Designing a nanobody against a thioredoxin domain-containing protein

The target is a thioredoxin domain-containing protein from a Flavobacteriales bacterium: MKHLFHLSALTLSLLFTACSSNAQQPSKSAPSPAATRIDVIQFHSEHRCETCLNIEAMTKEVLNTGFAVQMKDGTFTFRLVNVEEEANEKVAEEFGAYGTALFLHVHKNGKDEKIDLTEWAFMHASDAAAFKAELTQKLRAKL

The starting binder is a nanobody of 113 residues: EVQLVESGGGVVQPGGSLRLSCVASRIISGFTIMAWYRQTPGNQRDWLATIAGTGFINYADSVKGRFTVSRDNAKNTVYLQMNSLRPEDTALYYCRDMKGGYWGQGTLVTVSS

This is the structural model for those sequences.
């Protein structure tokens, strides 16, 4: 007659198992600083056109005069990439840039975005005021 | 493979005209930014003009007013209309896909009396 009491005691132990998984993990990792980084990358080949050279000059002027703080602290960088140099083969492939191109490479909130500005840059290259104003707006929009 | 093939070169007298064509065997890099260059023996290739996918055109000062670039997207073709040709325009003429980095083989233009 003691076997019926042992069966009832076993069912009581199941109640403690149902309560055991309530440990809260600490909340997700501490908020990282919102570290935005924007790489401005101009791709070119050995036979550069006058328009390509003008785009480079205007791009550098915008960065060095309008964003000098961001250039100094590394938030913005400028990189000139000759796609015919062997050392640049991997970055050229990454961007699909086998000749003339202008990109923004935006690193923000753990995400990575490549923005192709090439045709925009060519369309505006003969209007320095418009080029500089619009590039300034595009860069600010990504901060 | 992508090939750019120039044609329309030949011999012409000073003051004459020629129309060069550049045909892409496939659509390349969206066929968006095309250029014309020329080369004389012993020199680097000189840029002449660029045409964007939007149709916006830039010319080198040396050819502005004499040369005209156009495109026909249905034929994957760009053109160089050369007017008022001079002996110094004698060169091998190349088209180029500026984004893809491809060159054509060139077409010879000779301007002589």
């Amino acid at each position: 007659m003691k076997h019926l009491f042992h069966l009832s005691a076993l069912t009581l132990s199941l109640l403690f198992t149902a309560c055991s998984s309530n440990a809260q993990q600490p909340s997700k990792s501490a908020p990282s600083p919102a570290a935005t980084r924007i790489d401005v990358i101009q791709f070119h080949s050995e036979h550069r056109c006058e328009t390509c050279l003008n785009i480079e000059a205007m791009t550098k002027e915008v960065l060095n005069t309008g964003f000098a703080v961001q250039m100094k602290d590394g938030t913005f960088t400028f990189r000139l990439v000759n796609v015919e140099e062997e050392a640049n083969e991997k970055v050229a492939e990454e961007f699909g840039a086998y000749g003339t191109a202008l990109f923004l490479h935006v690193h923000k909130n753990g995400k990575d975005e490549k923005i192709d500005l090439t045709e925009w840059a060519f369309m505006h290259a003969s209007d320095a005021a418009a080029f500089k104003a619009e590039l300034t707006q595009k860069l600010r929009a990504k901060l | 493979e992508v090939q750019l093939v120039e044609s329309g070169g030949g011999v012409v007298q000073p003051g004459g005209s020629l129309r060069l064509s550049c045909v892409a065997s496939r659509i390349i890099s969206g066929f968006t930014i095309m250029a014309w260059y020329r080369q004389t023996p012993g020199n680097q290739r000189d840029w002449l003009a660029t045409i964007a996918g939007t149709g916006f055109i830039n010319y080198a000062d040396s050819v502005k007013g004499r040369f005209t670039v156009s495109r026909d997207n249905a034929k994957n073709t760009v053109y160089l209309q050369m007017n008022s040709l001079r002996p110094e325009d004698t060169a091998l003429y190349y088209c180029r896909d500026m984004k893809g980095g491809y060159w054509g083989q060139g077409t010879l233009v000779t301007v002589s009396s």

The site includes the target's loop around His47 and Cys49, its loop from Tyr98 to Thr100, a strand bearing Asp116, and a helix presenting Thr118, Glu119, Phe122 and Met123. The nanobody's framework surrounds target His47, its CDR1 and CDR2 loops face the helix, and CDR3 pairs backbone to backbone with the target's Tyr98 loop. Numbering is sequential along each chain, rather than by an antibody scheme.

Every structure and effect on binding here is computed, so treat each as a plausible estimate that nobody has measured. Each mutant is made from, and compared with, the best nanobody so far, which we call the parent sequence.

Does changing Thr32 to Arg in CDR1 weaken or strengthen binding? Result: It weakens predicted binding. The threonine only grazes target Glu119. Arginine might seem a natural partner for that acid, but the mutant has no reliable pose, so the cause is unclear.

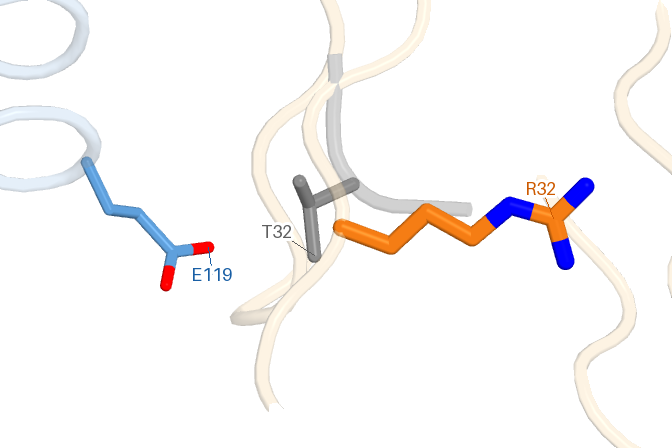
Thr32 to Arg beside target Glu119, with the old side chain gray, the new one orange and target residues blue. Here and below, any dashes link polar atoms that lie close in one sampled model; the discussion ignores those that don't recur across predictions.

Is Ile33 to Trp in CDR1, with Asn58 to Asp in CDR2, affinity-enhancing, affinity-reducing or neutral? Result: Strongly affinity-reducing, by prediction. Ile33 rests against target Thr118 and Phe122, while Asn58 skims target Thr51, Phe122 and Ser126. The mutant cannot be placed with confidence. Tryptophan may crowd the helix, but the new charge could also contribute.

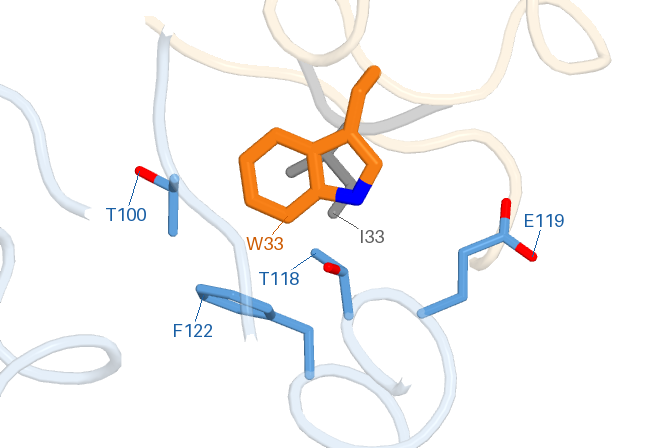
Ile33 to Trp among target Thr100, Thr118, Glu119 and Phe122.

How does Gly101 to Ala in CDR3 affect recognition of the target? Result: Predicted recognition suffers. The glycine lightly brushes target Tyr98 and Gly99, and alanine leaves the pose uncertain. Perhaps the loop needs glycine's small size or backbone freedom.

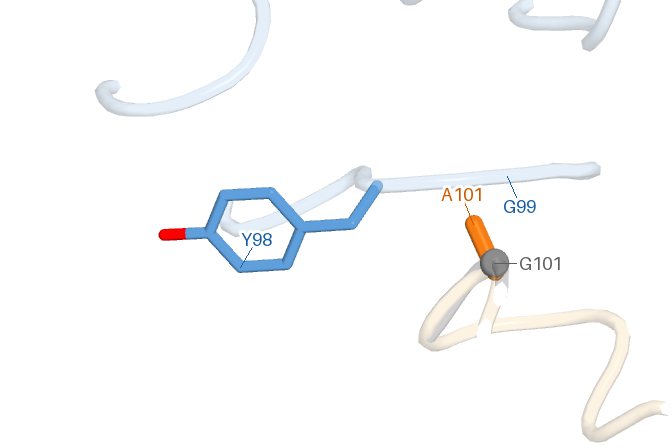
Gly101 to Ala beside target Tyr98 and Gly99.

Does Gly53 to Ala in CDR2 weaken or strengthen binding? Result: Neither; modelled binding holds about steady. The backbone hydrogen bond to target Glu119 survives, and binder Ile33 now also leans on that glutamate. The added methyl group seems tolerated, but it is not carried forward.

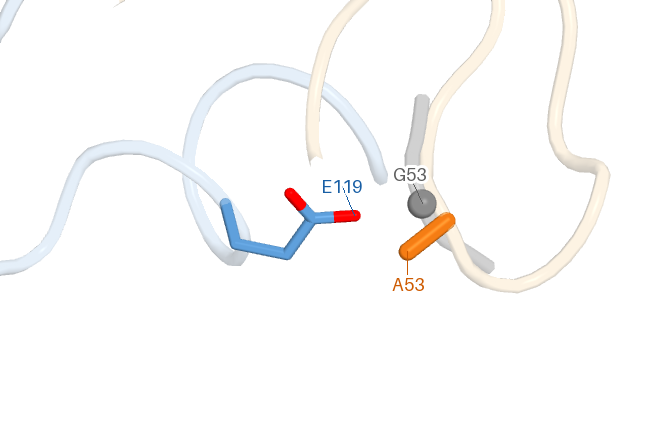
Gly53 to Ala beside target Glu119.

How would you classify Thr50 to Ser in CDR2? Result: It is predicted to reduce affinity. Threonine lies against target Phe122, whereas the serine mutant finds no dependable placement. Serine keeps the hydroxyl but lacks the methyl group, suggesting that nonpolar contact with the ring matters.

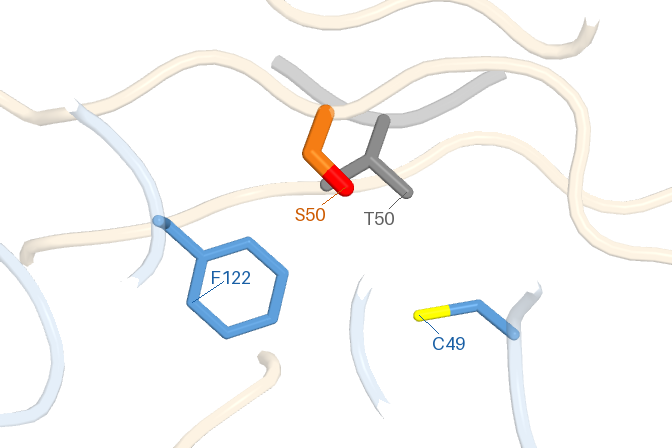
Thr50 to Ser near target Cys49 and Phe122.

What happens to recognition with Thr54 to Pro in CDR2 and Lys99 to Tyr in CDR3? Result: Computed recognition suffers greatly. Thr54 touches target Met123 and hydrogen-bonds through its backbone to target Glu119. Lys99 pairs with the backbone of target Tyr98 and Gly99 and forms a salt bridge with target Asp116. Proline lacks a backbone NH and tyrosine lacks the charge, so either could explain why no convincing pose emerges.

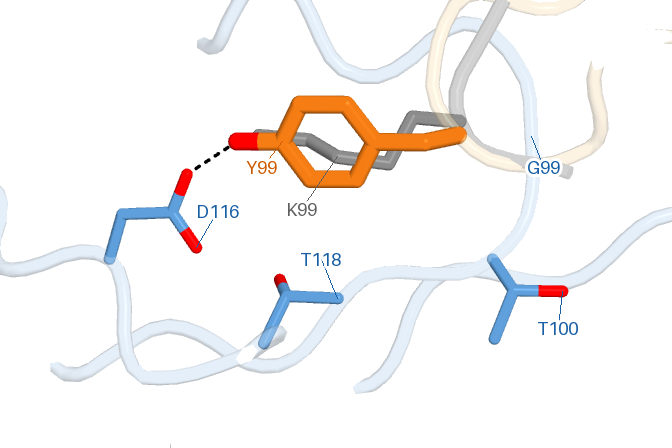
Lys99 to Tyr among target Gly99, Thr100, Asp116 and Thr118.

Do Asn58 to Ser in CDR2 and Met98 to Phe in CDR3 weaken or strengthen binding? Result: They sharply weaken predicted binding. Asn58 is marginal to the interface, but Met98 nestles against target Cys49 and bonds to the backbone of target Thr100. A rigid ring may fit poorly where a flexible chain sits, though paired changes and an uncertain pose leave that open.

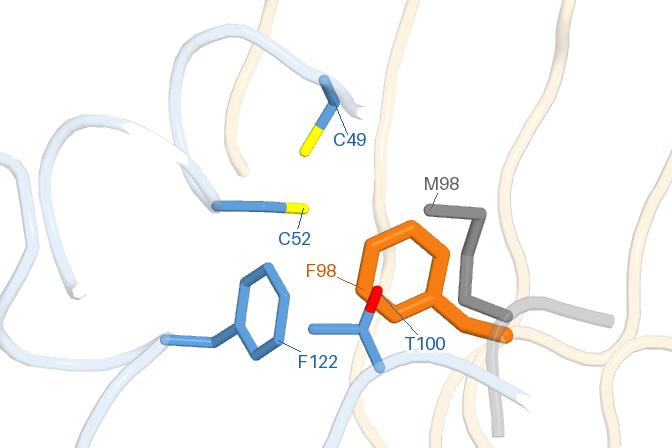
Met98 to Phe among target Cys49, Cys52, Thr100 and Phe122.

Is Thr32 to Ile enhancing, reducing or neutral? Result: About neutral for predicted affinity. Isoleucine turns a glancing contact with target Glu119 into packing, binder Ile33 and Ala52 also meet that residue, and binder Lys99 reaches target Phe103. More contact need not make a better design, and the parent sequence stays unchanged.

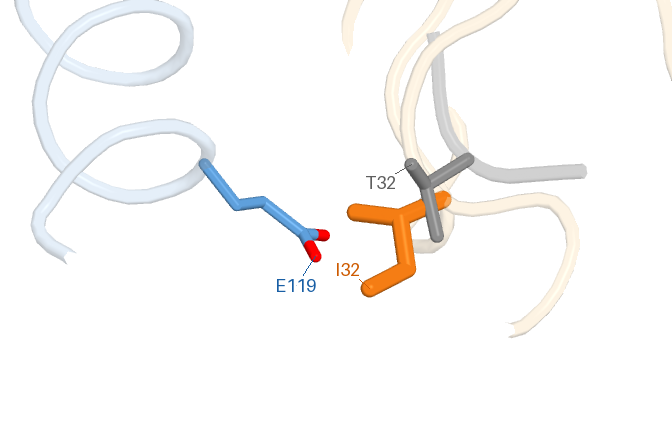
Thr32 to Ile beside target Glu119.

How does recognition respond to Thr54 to Ser in CDR2 with Gly100 to Val in CDR3? Result: It is expected to suffer. Serine trims a side chain that touches target Met123, while valine adds branching where glycine skirts target Tyr98 and Gly99. The resulting pose is unreliable, and we cannot separate the effects.

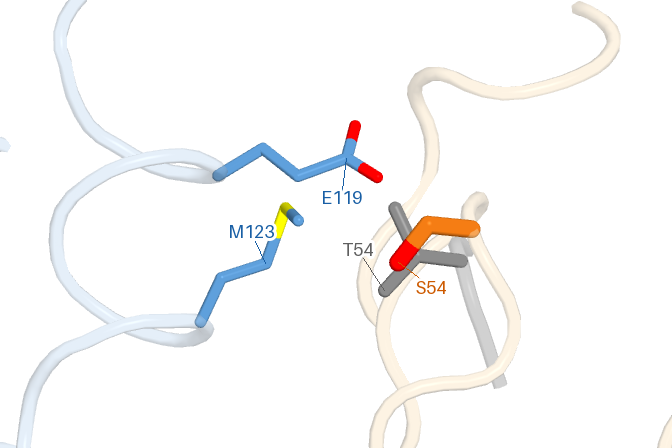
Thr54 to Ser near target Glu119 and Met123.

Does Phe56 to Val in CDR2 weaken or strengthen binding? Result: It strengthens predicted binding, and Val56 enters the parent sequence. Both side chains offer a hydrophobic surface to target Met123, so the contacts alone do not explain the gain.

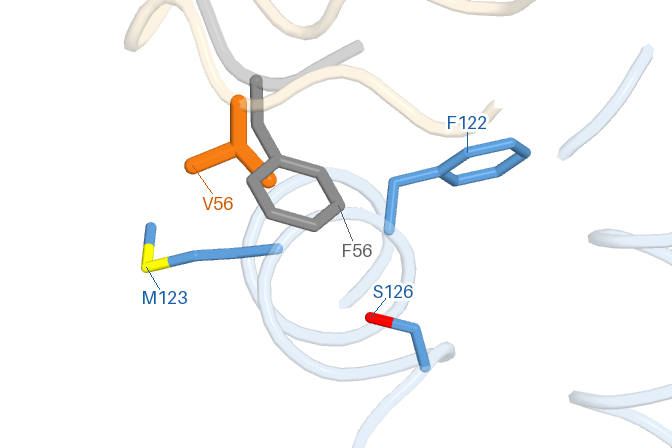
Phe56 to Val near target Phe122, Met123 and Ser126.

How should we classify Thr32 to Lys together with Gly101 to Phe? Result: Strongly affinity-reducing in the model. Thr32 just reaches target Glu119, and Gly101 just reaches target Tyr98 and Gly99; the mutant has no trustworthy pose. The earlier alanine result makes losing this glycine a suspect, although lysine may share the blame.

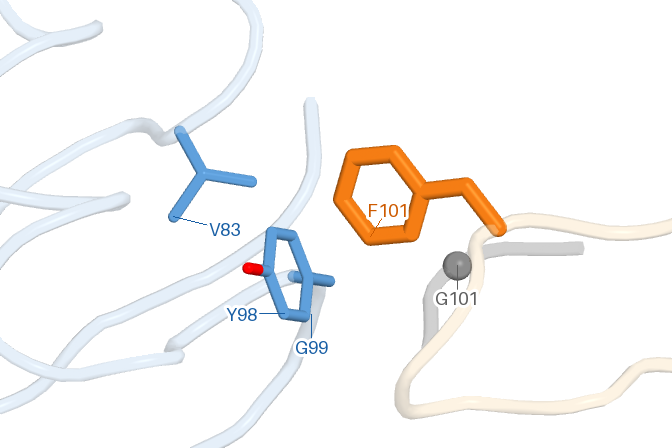
Gly101 to Phe near target Val83, Tyr98 and Gly99.

What does Thr54 to Glu do to recognition? Result: Predicted recognition improves, and Glu54 is kept. Threonine's contacts with target Glu119 and Met123 disappear, and the glutamate finds no stable partner. Target Glu119 also loses its hydrogen bond to binder Gly53 but gains a salt bridge with binder Lys99. The benefit may be indirect, with the new negative charge nudging the target's acid toward the lysine.

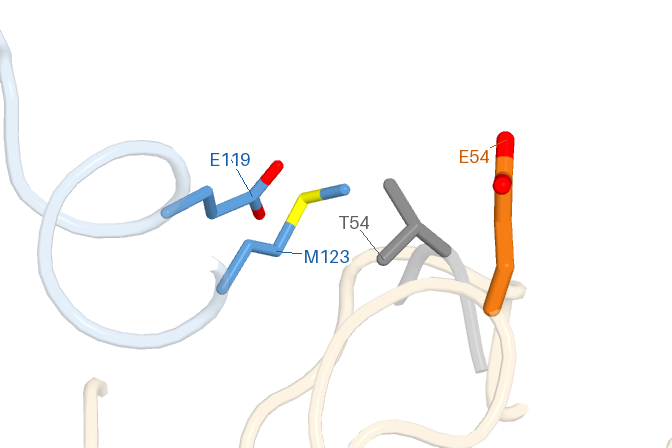
Thr54 to Glu near target Glu119 and Met123.

Does Met98 to Trp weaken or strengthen binding? Result: It greatly weakens computed binding. Methionine fits against target Cys49 and Thr100 and shares a backbone hydrogen bond with the latter, while tryptophan yields no credible placement. This single change supports the idea that there is little room for a ring here.

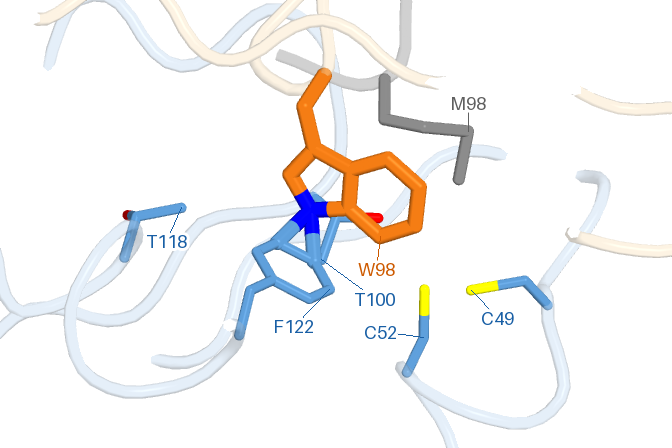
Met98 to Trp among target Cys49, Cys52, Thr100, Thr118 and Phe122.

Is Gly100 to Pro enhancing, reducing or neutral? Result: It markedly reduces predicted affinity. Glycine hardly touches target Tyr98, yet with proline the complex cannot be modelled confidently. Proline's restricted backbone may distort CDR3 beside the stretch that pairs with the target.

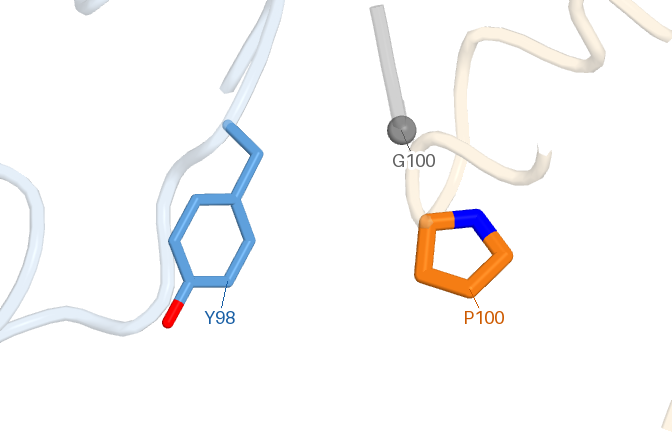
Gly100 to Pro beside target Tyr98.

How is recognition affected by Thr50 to Tyr together with Lys99 to Arg? Result: Modelled recognition improves, and both join the parent sequence. Tyrosine keeps the contact with target Phe122, hydrogen-bonds to its backbone and reaches target Thr51. Arginine retains the backbone bond to target Gly99 and the packing against target Thr118, while the salt bridge moves from target Glu119 to Asp116. Binder Glu54 also settles against target Met123. Longer reach plausibly helps at both positions, but neither change can take sole credit.

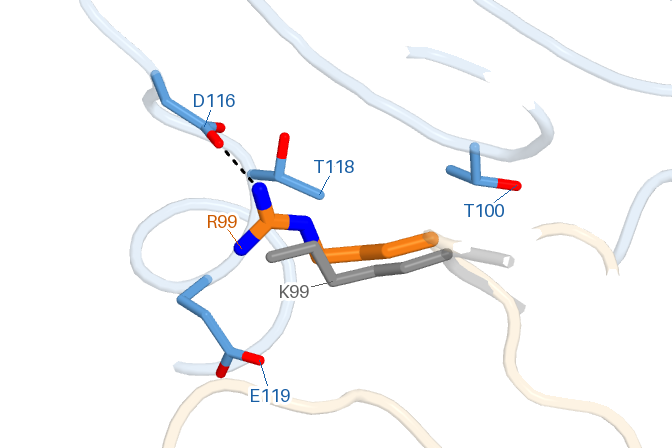
Lys99 to Arg among target Thr100, Asp116, Thr118 and Glu119.

Does Ile33 to Arg weaken or strengthen binding? Result: It severely weakens predicted binding. Isoleucine sits against target Thr118, Glu119 and Phe122, and arginine leaves no well-defined pose. Despite the nearby acid, this spot probably suits a compact hydrophobic group.

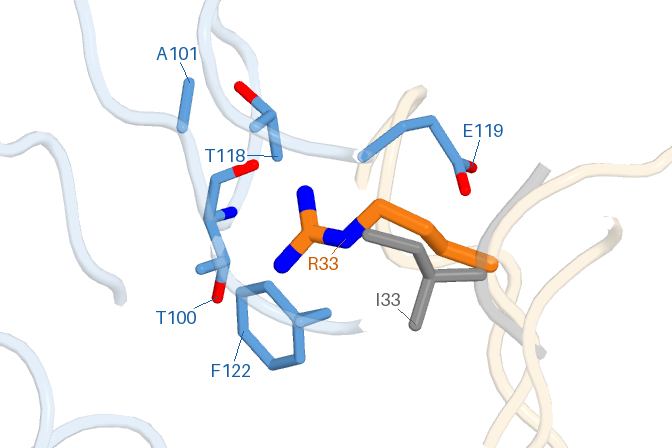
Ile33 to Arg, laid onto the parent sequence's pose, among target Thr100, Ala101, Thr118, Glu119 and Phe122.

How would you classify Phe31 to Arg in CDR1? Result: Affinity-enhancing, by prediction, and Arg31 is kept. Phenylalanine makes no lasting target contact, whereas arginine lies along target Glu119 and forms a salt bridge with it. Binder Arg99 also gains a hydrogen bond to the backbone of target Gly96 and packing against target Ala101 and Phe103. The gain plausibly comes from giving target Glu119 a positive partner of its own.

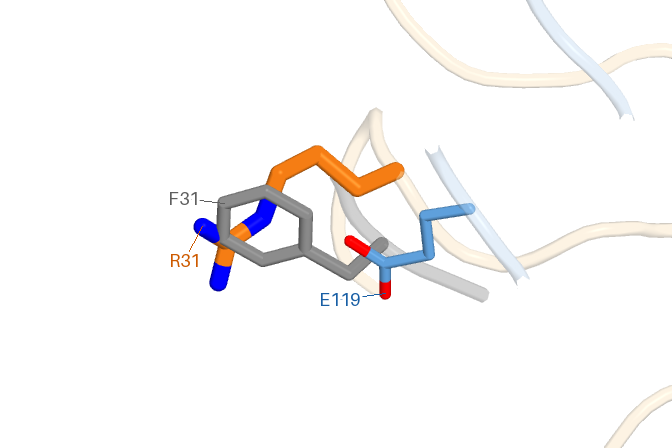
Phe31 to Arg beside target Glu119.

What does Arg99 to Tyr do to recognition? Result: Predicted recognition suffers greatly. Tyrosine pairs with the backbone of target Tyr98 and Gly99, touches target Thr118, and hydrogen-bonds to target Asp116 and the Glu119 backbone. However, arginine's salt bridge with target Asp116 is gone, as are its contacts with target Gly96, Ala101 and Phe103. Binder Arg31 trades its hold on target Glu119 for a backbone contact at target Gly96, binder Thr32 hydrogen-bonds to that glutamate, and binder Ala52 leaves target Phe122. The new hydrogen bonds apparently cannot replace the lost charge pairs and packing.

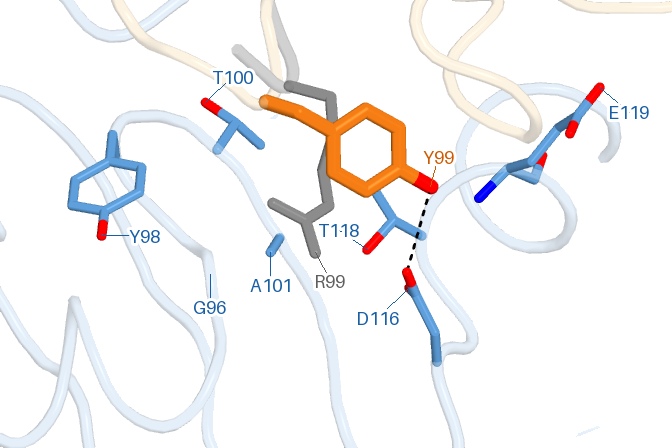
Arg99 to Tyr among target Gly96, Tyr98, Ala101, Asp116, Thr118 and Glu119.

The best design carries Phe31 to Arg, Thr50 to Tyr, Thr54 to Glu, Phe56 to Val and Lys99 to Arg. It is predicted to bind far better than the start, with a confidently modelled interface.

Its sequence is: EVQLVESGGGVVQPGGSLRLSCVASRIISGRTIMAWYRQTPGNQRDWLAYIAGEGVINYADSVKGRFTVSRDNAKNTVYLQMNSLRPEDTALYYCRDMRGGYWGQGTLVTVSS

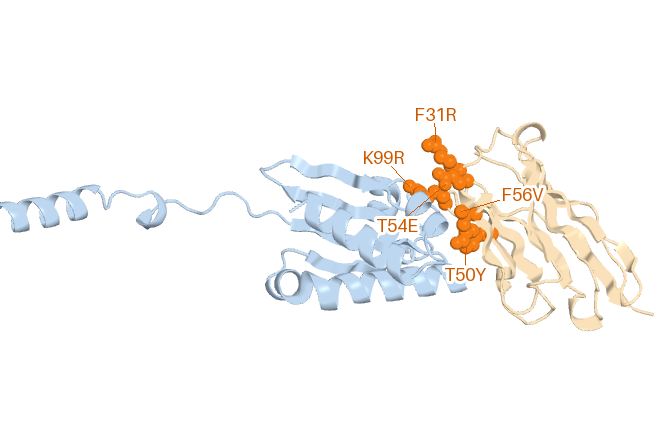
The final complex, with the target pale blue, the binder pale orange and side chains that differ from the start as orange spheres.

What, then, does this target want? The predictions favor positive side chains at binder positions 31 and 99, where arginines meet target Glu119 and Asp116. Around target Phe122 and Met123, they favor the binder's compact Ile33, a Tyr50 that both packs and hydrogen-bonds, a small hydrophobic Val56, and Glu54, whose benefit may be indirect. The backbones of binder positions 98 and 99 pair with target Thr100 and Gly99. Binder Tyr37, Arg45, Trp47, Arg96 and Trp103 hold the target's stretch from Ser45 to Glu50, although no mutant tests them.

The predictions argue against tryptophan at binder position 98, arginine at 32 or 33, serine at 50 and tyrosine at 99. They also favor leaving binder Gly100 and Gly101 alone, since residues that scarcely meet the target may still shape the loop that does.